Client: The target is an ABM domain-containing protein from Mycobacteroides: MLNPDSVLAPVPPAAPPPRPSSTLVYVTGEVTAKLGAEETVWGQLNVLLERTRYDRGNLRYEIFRDAGDPGHFLVHQTWKTPQHLHRHLRSEPVARCIGAIRAAAQVPLALTVCDVQRAHTKPAPTGKRP

The starting nanobody, numbered sequentially along its chain, is: QVQLQESGGGLVQAGGSLRLSCAASGSTSSIKESGWYRQAPGKEREFVAGITNWGFPDYADSVKGRFTISRDNDTVYLQMNSLKPEDTAVYYCAASPKIVLGATDAYDYWGQGTQVTVSS

This is the structural model for those sequences.
Amino acid sequence: MLNPDSVLAPVPPAAPPPRPSSTLVYVTGEVTAKLGAEETVWGQLNVLLERTRYDRGNLRYEIFRDAGDPGHFLVHQTWKTPQHLHRHLRSEPVARCIGAIRAAAQVPLALTVCDVQRAHTKPAPTGKRP
Amino acid sequence: QVQLQESGGGLVQAGGSLRLSCAASGSTSSIKESGWYRQAPGKEREFVAGITNWGFPDYADSVKGRFTISRDNDTVYLQMNSLKPEDTAVYYCAASPKIVLGATDAYDYWGQGTQVTVSS
Repeated sequence: MLNPDSVLAPVPPAAPPPRPSSTLVYVTGEVTAKLGAEETVWGQLNVLLERTRYDRGNLRYEIFRDAGDPGHFLVHQTWKTPQHLHRHLRSEPVARCIGAIRAAAQVPLALTVCDVQRAHTKPAPTGKRP
Repeated sequence: QVQLQESGGGLVQAGGSLRLSCAASGSTSSIKESGWYRQAPGKEREFVAGITNWGFPDYADSVKGRFTISRDNDTVYLQMNSLKPEDTAVYYCAASPKIVLGATDAYDYWGQGTQVTVSS
């Protein structure tokens, strides 16, 4: 052993495998294009829409353009599982489109992601909902 | 309101290994993505590795196969193997309540940084 304190420091646990989940994933994203890049962002969103239409596990992929601000867009997605969303986001064609959108956007692209519970028969815990 | 504390930085020879830890405290259940970034002198901060709350890792091309990101409860680890002098930088832990896909400056919470120095 050449340096037991630094090279033999406790090894972290092996990376756990991705946790399997059957939970639906609900995704929203908001994009505001840089001035003059509005059609570039819209075009890339349409490429994403067409590529995603047949991706395994996609249940919904919708793009919206703000009627009052042609540089402001919303994306709405639903996926069967987090694994399907992850595979989609890591695919090279999608990563290229996201990169192009990010370069043309005023602020970094961020996705609001929610795990969806089945709720047709169950209200929120403790009955605090009206 | 999340606080992040890095540890594990130091000096190591090329080819060596180092493990960084990032302990999160506060409203940690809101975190959806955690990551490691690095900044060398005179360069912009760059993505190194990220992990979602579901456990899905992602890596910069420059570190794939050498670095491993993992998490255990509120602690995120970066195992760095086969270190090169170009890995020398201040390493920052970051966290977000949103999925940011490793976008620089999209994270809401940042640690203070830990220095990693790889000598030739």

How does it sit?

Consultant: Every structure and outcome here is computed, with no experimental measurement behind it. In CDR1, K32 forms a salt bridge with target D115. In CDR2, W54 packs around target P82 and V113 and hydrogen-bonds to D115, F56 rests on a helix, and D58 pairs with target R90. CDR3 runs along a target strand, where I99 makes a backbone hydrogen bond with L111.

Client: Take G55D, P57R and V100T together. G55 and P57 graze target P18 and H86 respectively, and V100's backbone hydrogen-bonds to target R102. Would this mature affinity?

Consultant: No, predicted affinity erodes sharply, and no reliable pose emerges. Replacing glycine and proline may reshape CDR2, but no substitution can be singled out.

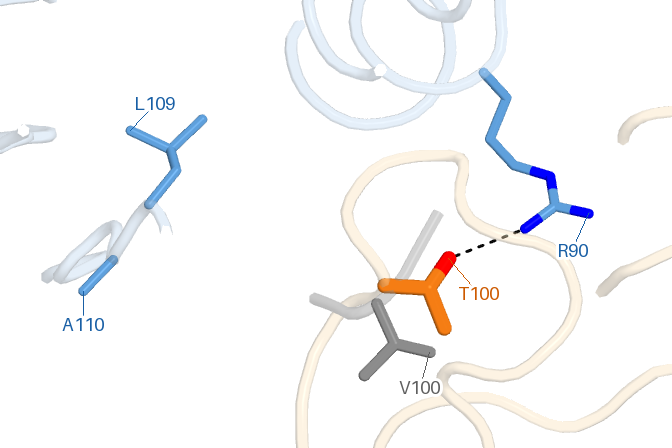
V100T near target R90, L109 and A110, with the old side chain gray, the new one orange and target residues blue. The close-ups each come from a single predicted structure, whose polar contacts are dashed; the text counts only contacts that most of the models share.

Client: L101 in CDR3 packs against target L89 and I98. Is binding preserved with L101I?

Consultant: No, predicted binding falls steeply, with no dependable placement. Isoleucine branches nearer the backbone, which may fit this hydrophobic patch poorly.

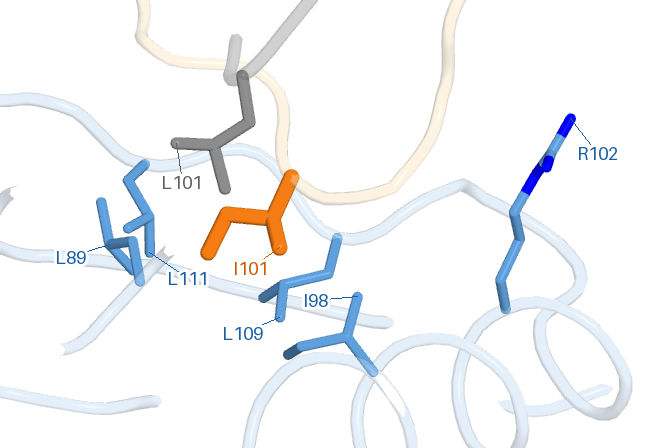
L101I with target L89, I98 and L111.

Client: K98 lies against target A110 and L111, and A103 against target R102. Do K98R and A103G give the target a stronger partner?

Consultant: Yes, a stronger predicted partner, and the new incumbent, or best design so far. R98 keeps lysine's contacts, while G103 only brushes target R102. L101 gains packing on target L109 and L111 and a backbone hydrogen bond with L109. The loop may settle closer to the strand, though either substitution could be responsible.

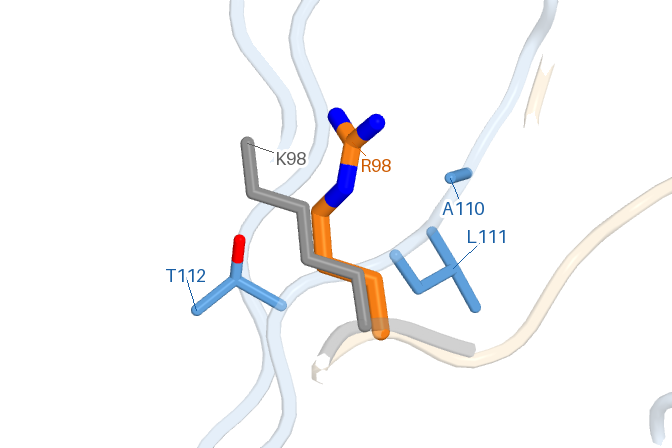
K98R beside target A110, L111 and T112.

Client: F56 now touches target P18, P82, Q83 and H86. Is F56Y deleterious?

Consultant: Yes, severely so in the prediction, which finds no trustworthy pose. The contacts don't explain why one hydroxyl costs so much.

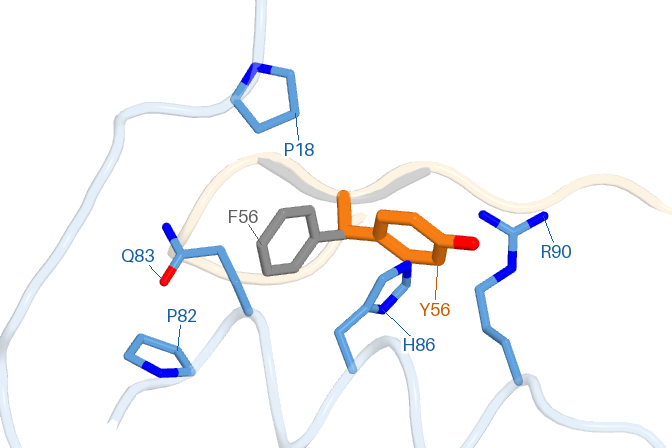
F56Y laid onto the earlier pose, near target P82, Q83 and H86.

Client: K32 pairs with target D115. L101 packs on target I98, L109 and L111, with backbone bonds to L109 and R102. Would K32R with L101Y mature affinity?

Consultant: No, computed affinity drops greatly and the pose is uncertain. Arginine keeps the charge, so tyrosine crowding the leucine's site is plausible, though untested alone.

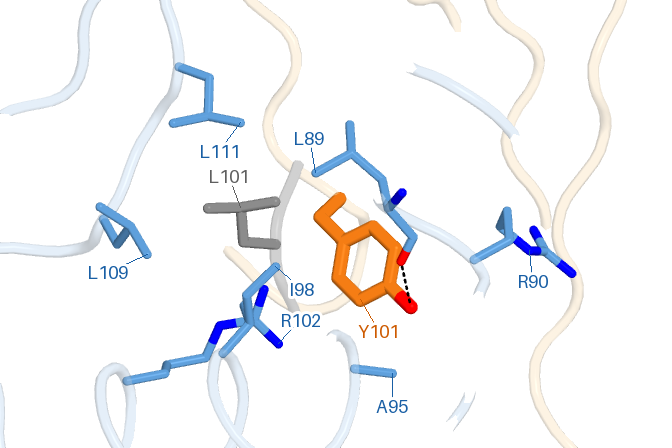
L101Y among target L89, I98, L109 and L111.

Client: Is binding preserved if K32Y replaces the lysine that pairs with target D115?

Consultant: Preserved and improved in the model, making this the incumbent. Y32 packs on target V113 and the pose shifts. The salt bridge goes, as does W54's hydrogen bond to D115, but I99 gains target L89 and L111, and L101 gains A110. The added hydrophobic packing probably outweighs those losses.

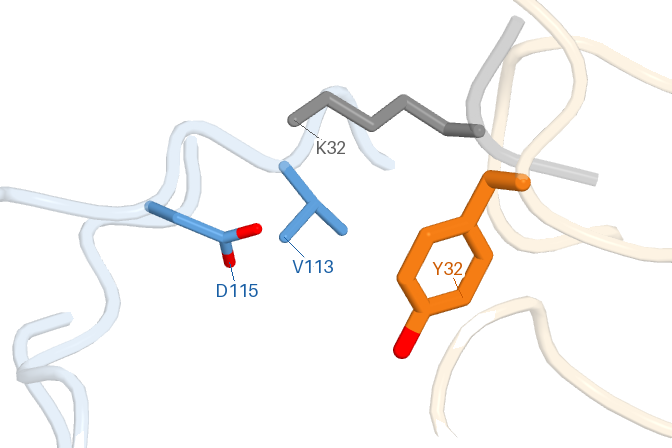
K32Y beside target V113 and D115.

Client: F56 rests on target P82, Q83 and H86, and A106 on target P108. Do F56I and A106F make a stronger partner?

Consultant: No, a far weaker one is predicted, without a credible pose. Losing the flat ring at 56 or adding bulk at 106 could be responsible.

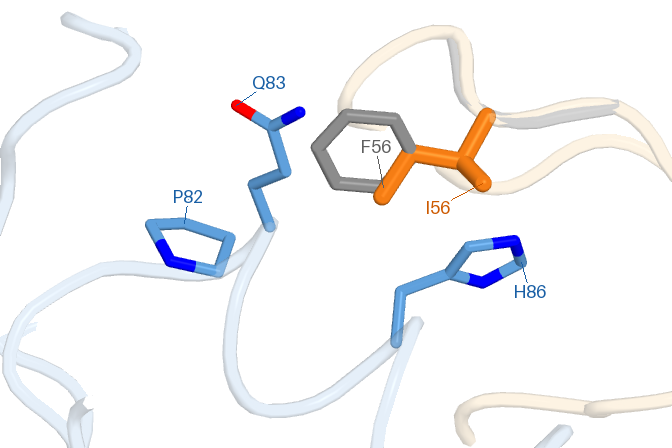
F56I laid onto the earlier pose, near target P82, Q83 and H86.

Client: With Y32 present and F56 on those same helix residues, is F56Y deleterious?

Consultant: Yes, predicted binding is weaker. Y56 keeps those contacts and adds target P18. The pose shifts, bringing framework S70 and Q79 against target A15 and P12, while I99 loses its packing on target L111. The peripheral gains may not repay that central loss.

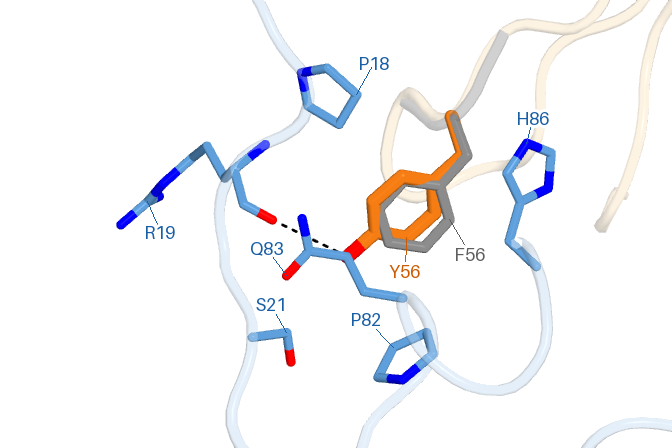
F56Y near target P18, P82 and H86, with the old binder laid onto the new pose.

Client: I99 packs on target L89, L111 and V113 and bonds to L111's backbone. Would I99R mature affinity?

Consultant: No, modelled affinity erodes badly, leaving no convincing pose. A long, charged side chain probably suits this nonpolar surface poorly.

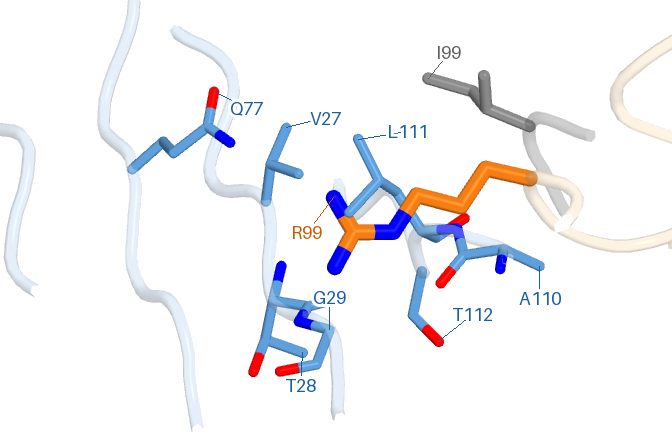
I99R laid onto the earlier pose, near target V27, Q77 and L111.

Client: Y32 leans on target V113, and F56 on target P82, Q83 and H86. Is binding preserved with Y32G and F56Y?

Consultant: No, it is predicted to be much reduced, with no settled placement. Glycine leaves nothing to cover V113, which may compound the cost of F56Y.

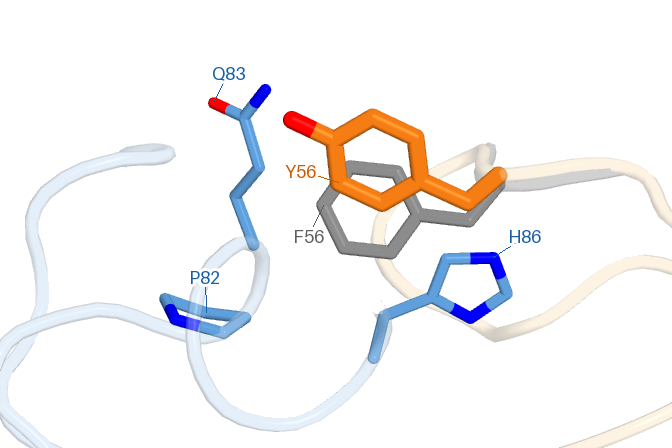
F56Y laid onto the earlier pose, beside target P82, Q83 and H86.

Client: R98 contacts target A110 and L111. D105 forms a salt bridge with target R102 and packs on V107 and P108. Do R98K and D105N make a stronger partner?

Consultant: No, a much weaker one by prediction. K98 retains its contacts, but N105 holds none steadily. The pose shifts, L101 leaves target A110, and binder G102 loses its backbone bond to target R102. The missing negative charge is a likely cause, though the lysine may contribute.

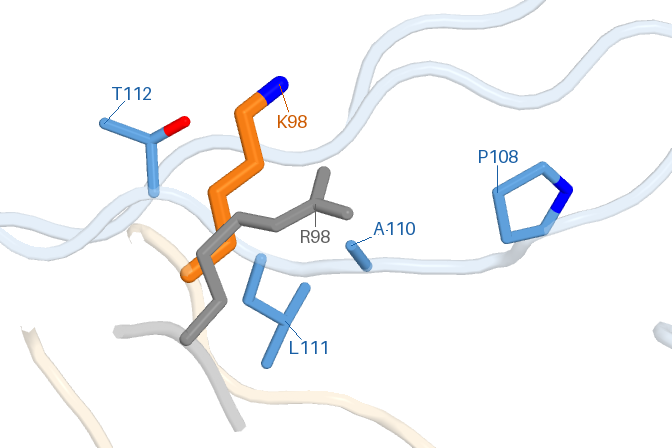
R98K near target A110, L111 and T112.

Client: F56 sits on the target helix, R98 on its strand, and D105 against its R102. Are F56M, R98E and D105I together deleterious?

Consultant: Yes, heavily so in the model, and no pose is reliable. A ring and a salt bridge disappear and a charge reverses, so the causes are inseparable.

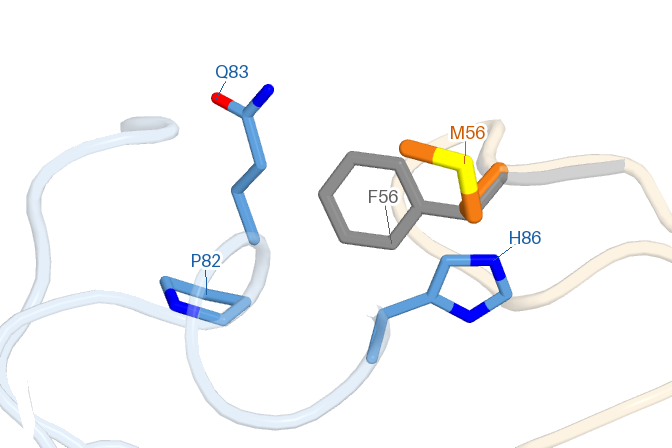
F56M laid onto the earlier pose, near target P82, Q83 and H86.

Client: A106 packs against target P108. Would A106G mature affinity?

Consultant: No, predicted affinity stays about flat, so the incumbent stands. G106 only skims P108, the pose shifts, and I99 loses packing on target L111. The methyl group seems dispensable.

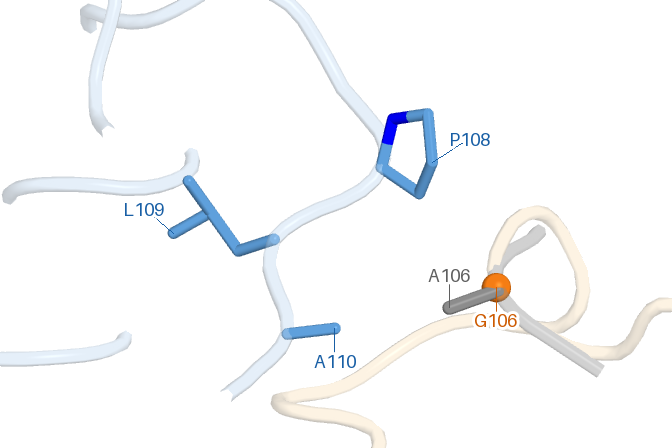
A106G beside target P108, L109 and A110.

Client: Y32 touches target V113, F56 the helix at P82, Q83 and H86, and A106 target P108. Is binding preserved with Y32R, F56Y and A106G?

Consultant: Preserved and improved, as computed, and all three enter the incumbent. R32 packs on target V113, hydrogen-bonds to its backbone and forms a salt bridge with D115. Y56 adds target P18, and G106 grazes P108. The pose shifts, and I99 loses packing on target L89, L111 and V113. Arginine plausibly combines tyrosine's packing with lysine's charge, but it isn't tested alone.

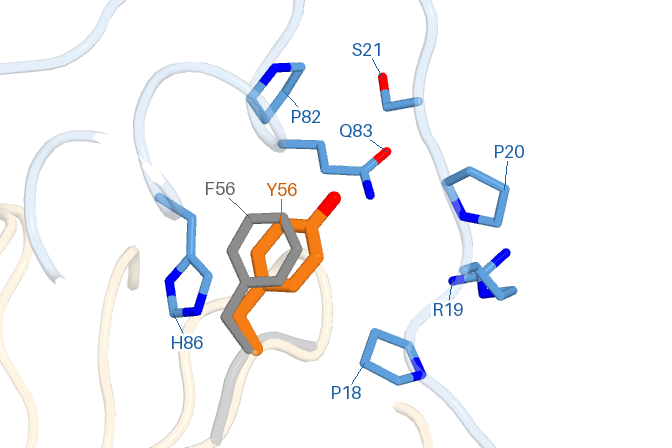
F56Y near target P18, P82 and H86, with the old binder laid onto the new pose.

Client: Given R32's contacts with target V113 and D115, does R32K make a stronger partner?

Consultant: No, a far weaker predicted partner, with no dependable pose. Lysine may be unable to engage both residues at once. It paired with D115 in the starting design, so its fit seems to depend on the surrounding substitutions.

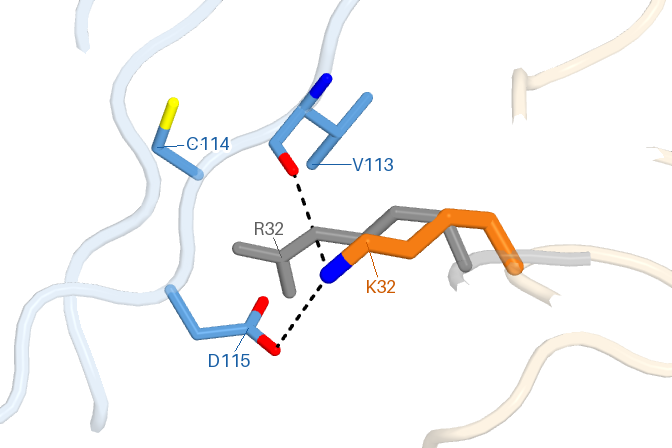
R32K beside target V113, C114 and D115.

Client: Binder G102 hydrogen-bonds through its backbone to target R102. Is G102D deleterious?

Consultant: Yes, predicted binding suffers greatly and the pose is unresolved. Despite the nearby positive charge, this spot may need glycine's small size or backbone freedom.

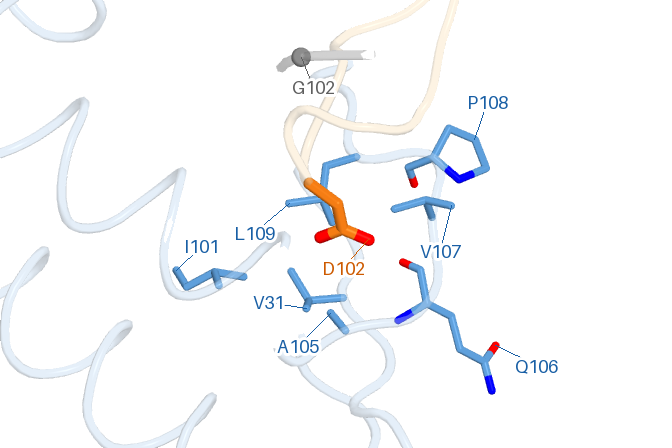
G102D laid onto the earlier pose, near target V107, P108 and L109.

Client: R32 holds target V113 and D115, while D105 meets target R102, V107 and P108. Would R32N with D105W mature affinity?

Consultant: No, expected affinity erodes steeply, with no credible placement. Both positions lose the charge for their salt bridges, and either loss might suffice.

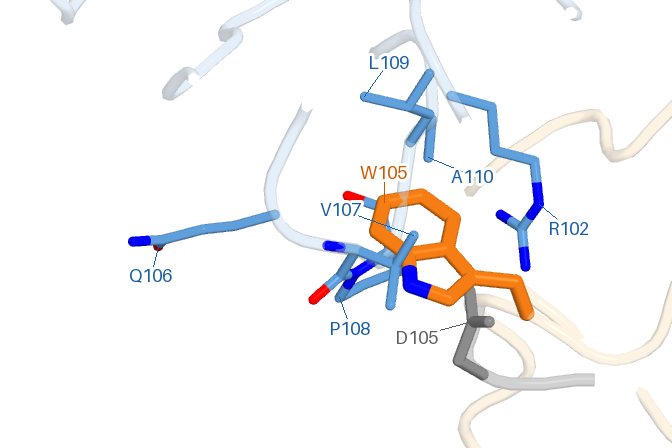
D105W laid onto the earlier pose, near target R102, V107 and P108.

Client: R32 engages target V113 and D115, Y56 covers target P18, P82, Q83 and H86, and G106 brushes target P108. Is binding preserved with R32N, Y56D and G106R?

Consultant: No, it is greatly reduced in the prediction, and no pose is convincing. Lost charge at 32, a lost ring at 56 and bulk at 106 could all contribute.

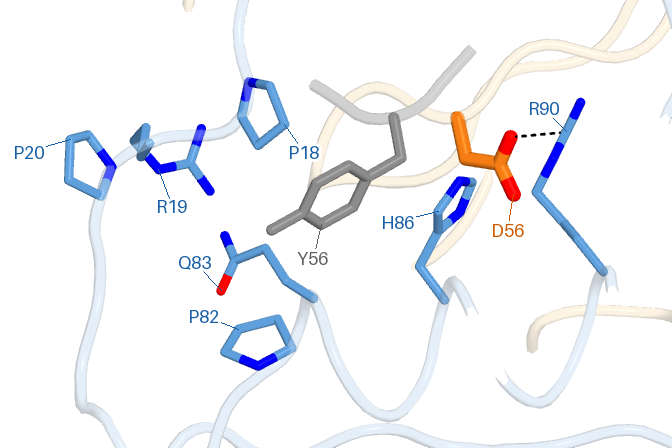
Y56D among target P18, P82, Q83 and H86.

Client: Which design is best overall?

Consultant: The one carrying K32R, F56Y, K98R, A103G and A106G relative to the start. It is predicted to bind far better, with a confidently modelled interface: QVQLQESGGGLVQAGGSLRLSCAASGSTSSIRESGWYRQAPGKEREFVAGITNWGYPDYADSVKGRFTISRDNDTVYLQMNSLKPEDTAVYYCAASPRIVLGGTDGYDYWGQGTQVTVSS

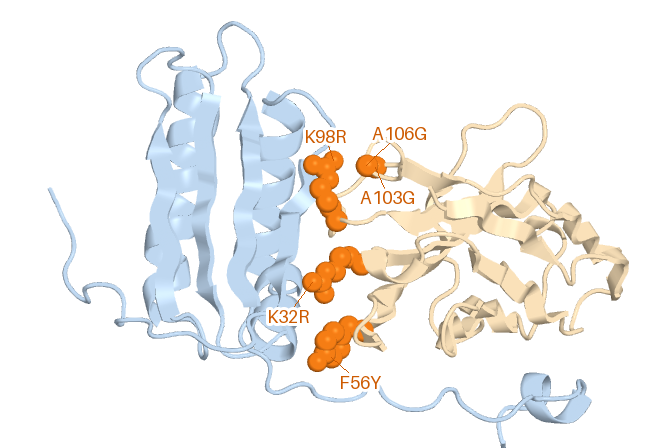
The final complex, with the target pale blue, the binder pale orange and side chains differing from the start as orange spheres.

Client: What does this target want from a binder?

Consultant: The predictions favor a CDR3 that pairs backbones with the target strand, through I99 to L111 and L101 to L109. They favor a nonpolar side chain at 99, leucine specifically at 101, and glycine at 102. R98 and G103 help as a pair, and 106 tolerates alanine or glycine.

At binder position 32, they favor a large side chain covering target V113, with arginine also reaching D115. D105 and D58 supply negative charges opposite target R102 and R90, and W54 packs on target P82 and V113, though D58 and W54 are never varied. Position 56 appears to suit an aromatic ring against the helix, with tyrosine part of an improvement only alongside R32 and G106.

The predictions argue against charge at 99, aspartate at 102 and lysine at 32 in the final design. From combined substitutions only, they also caution against bulk at 106 and losing the charge at 105. Even conservative substitutions can be costly, so each needs judging in the design that will carry it.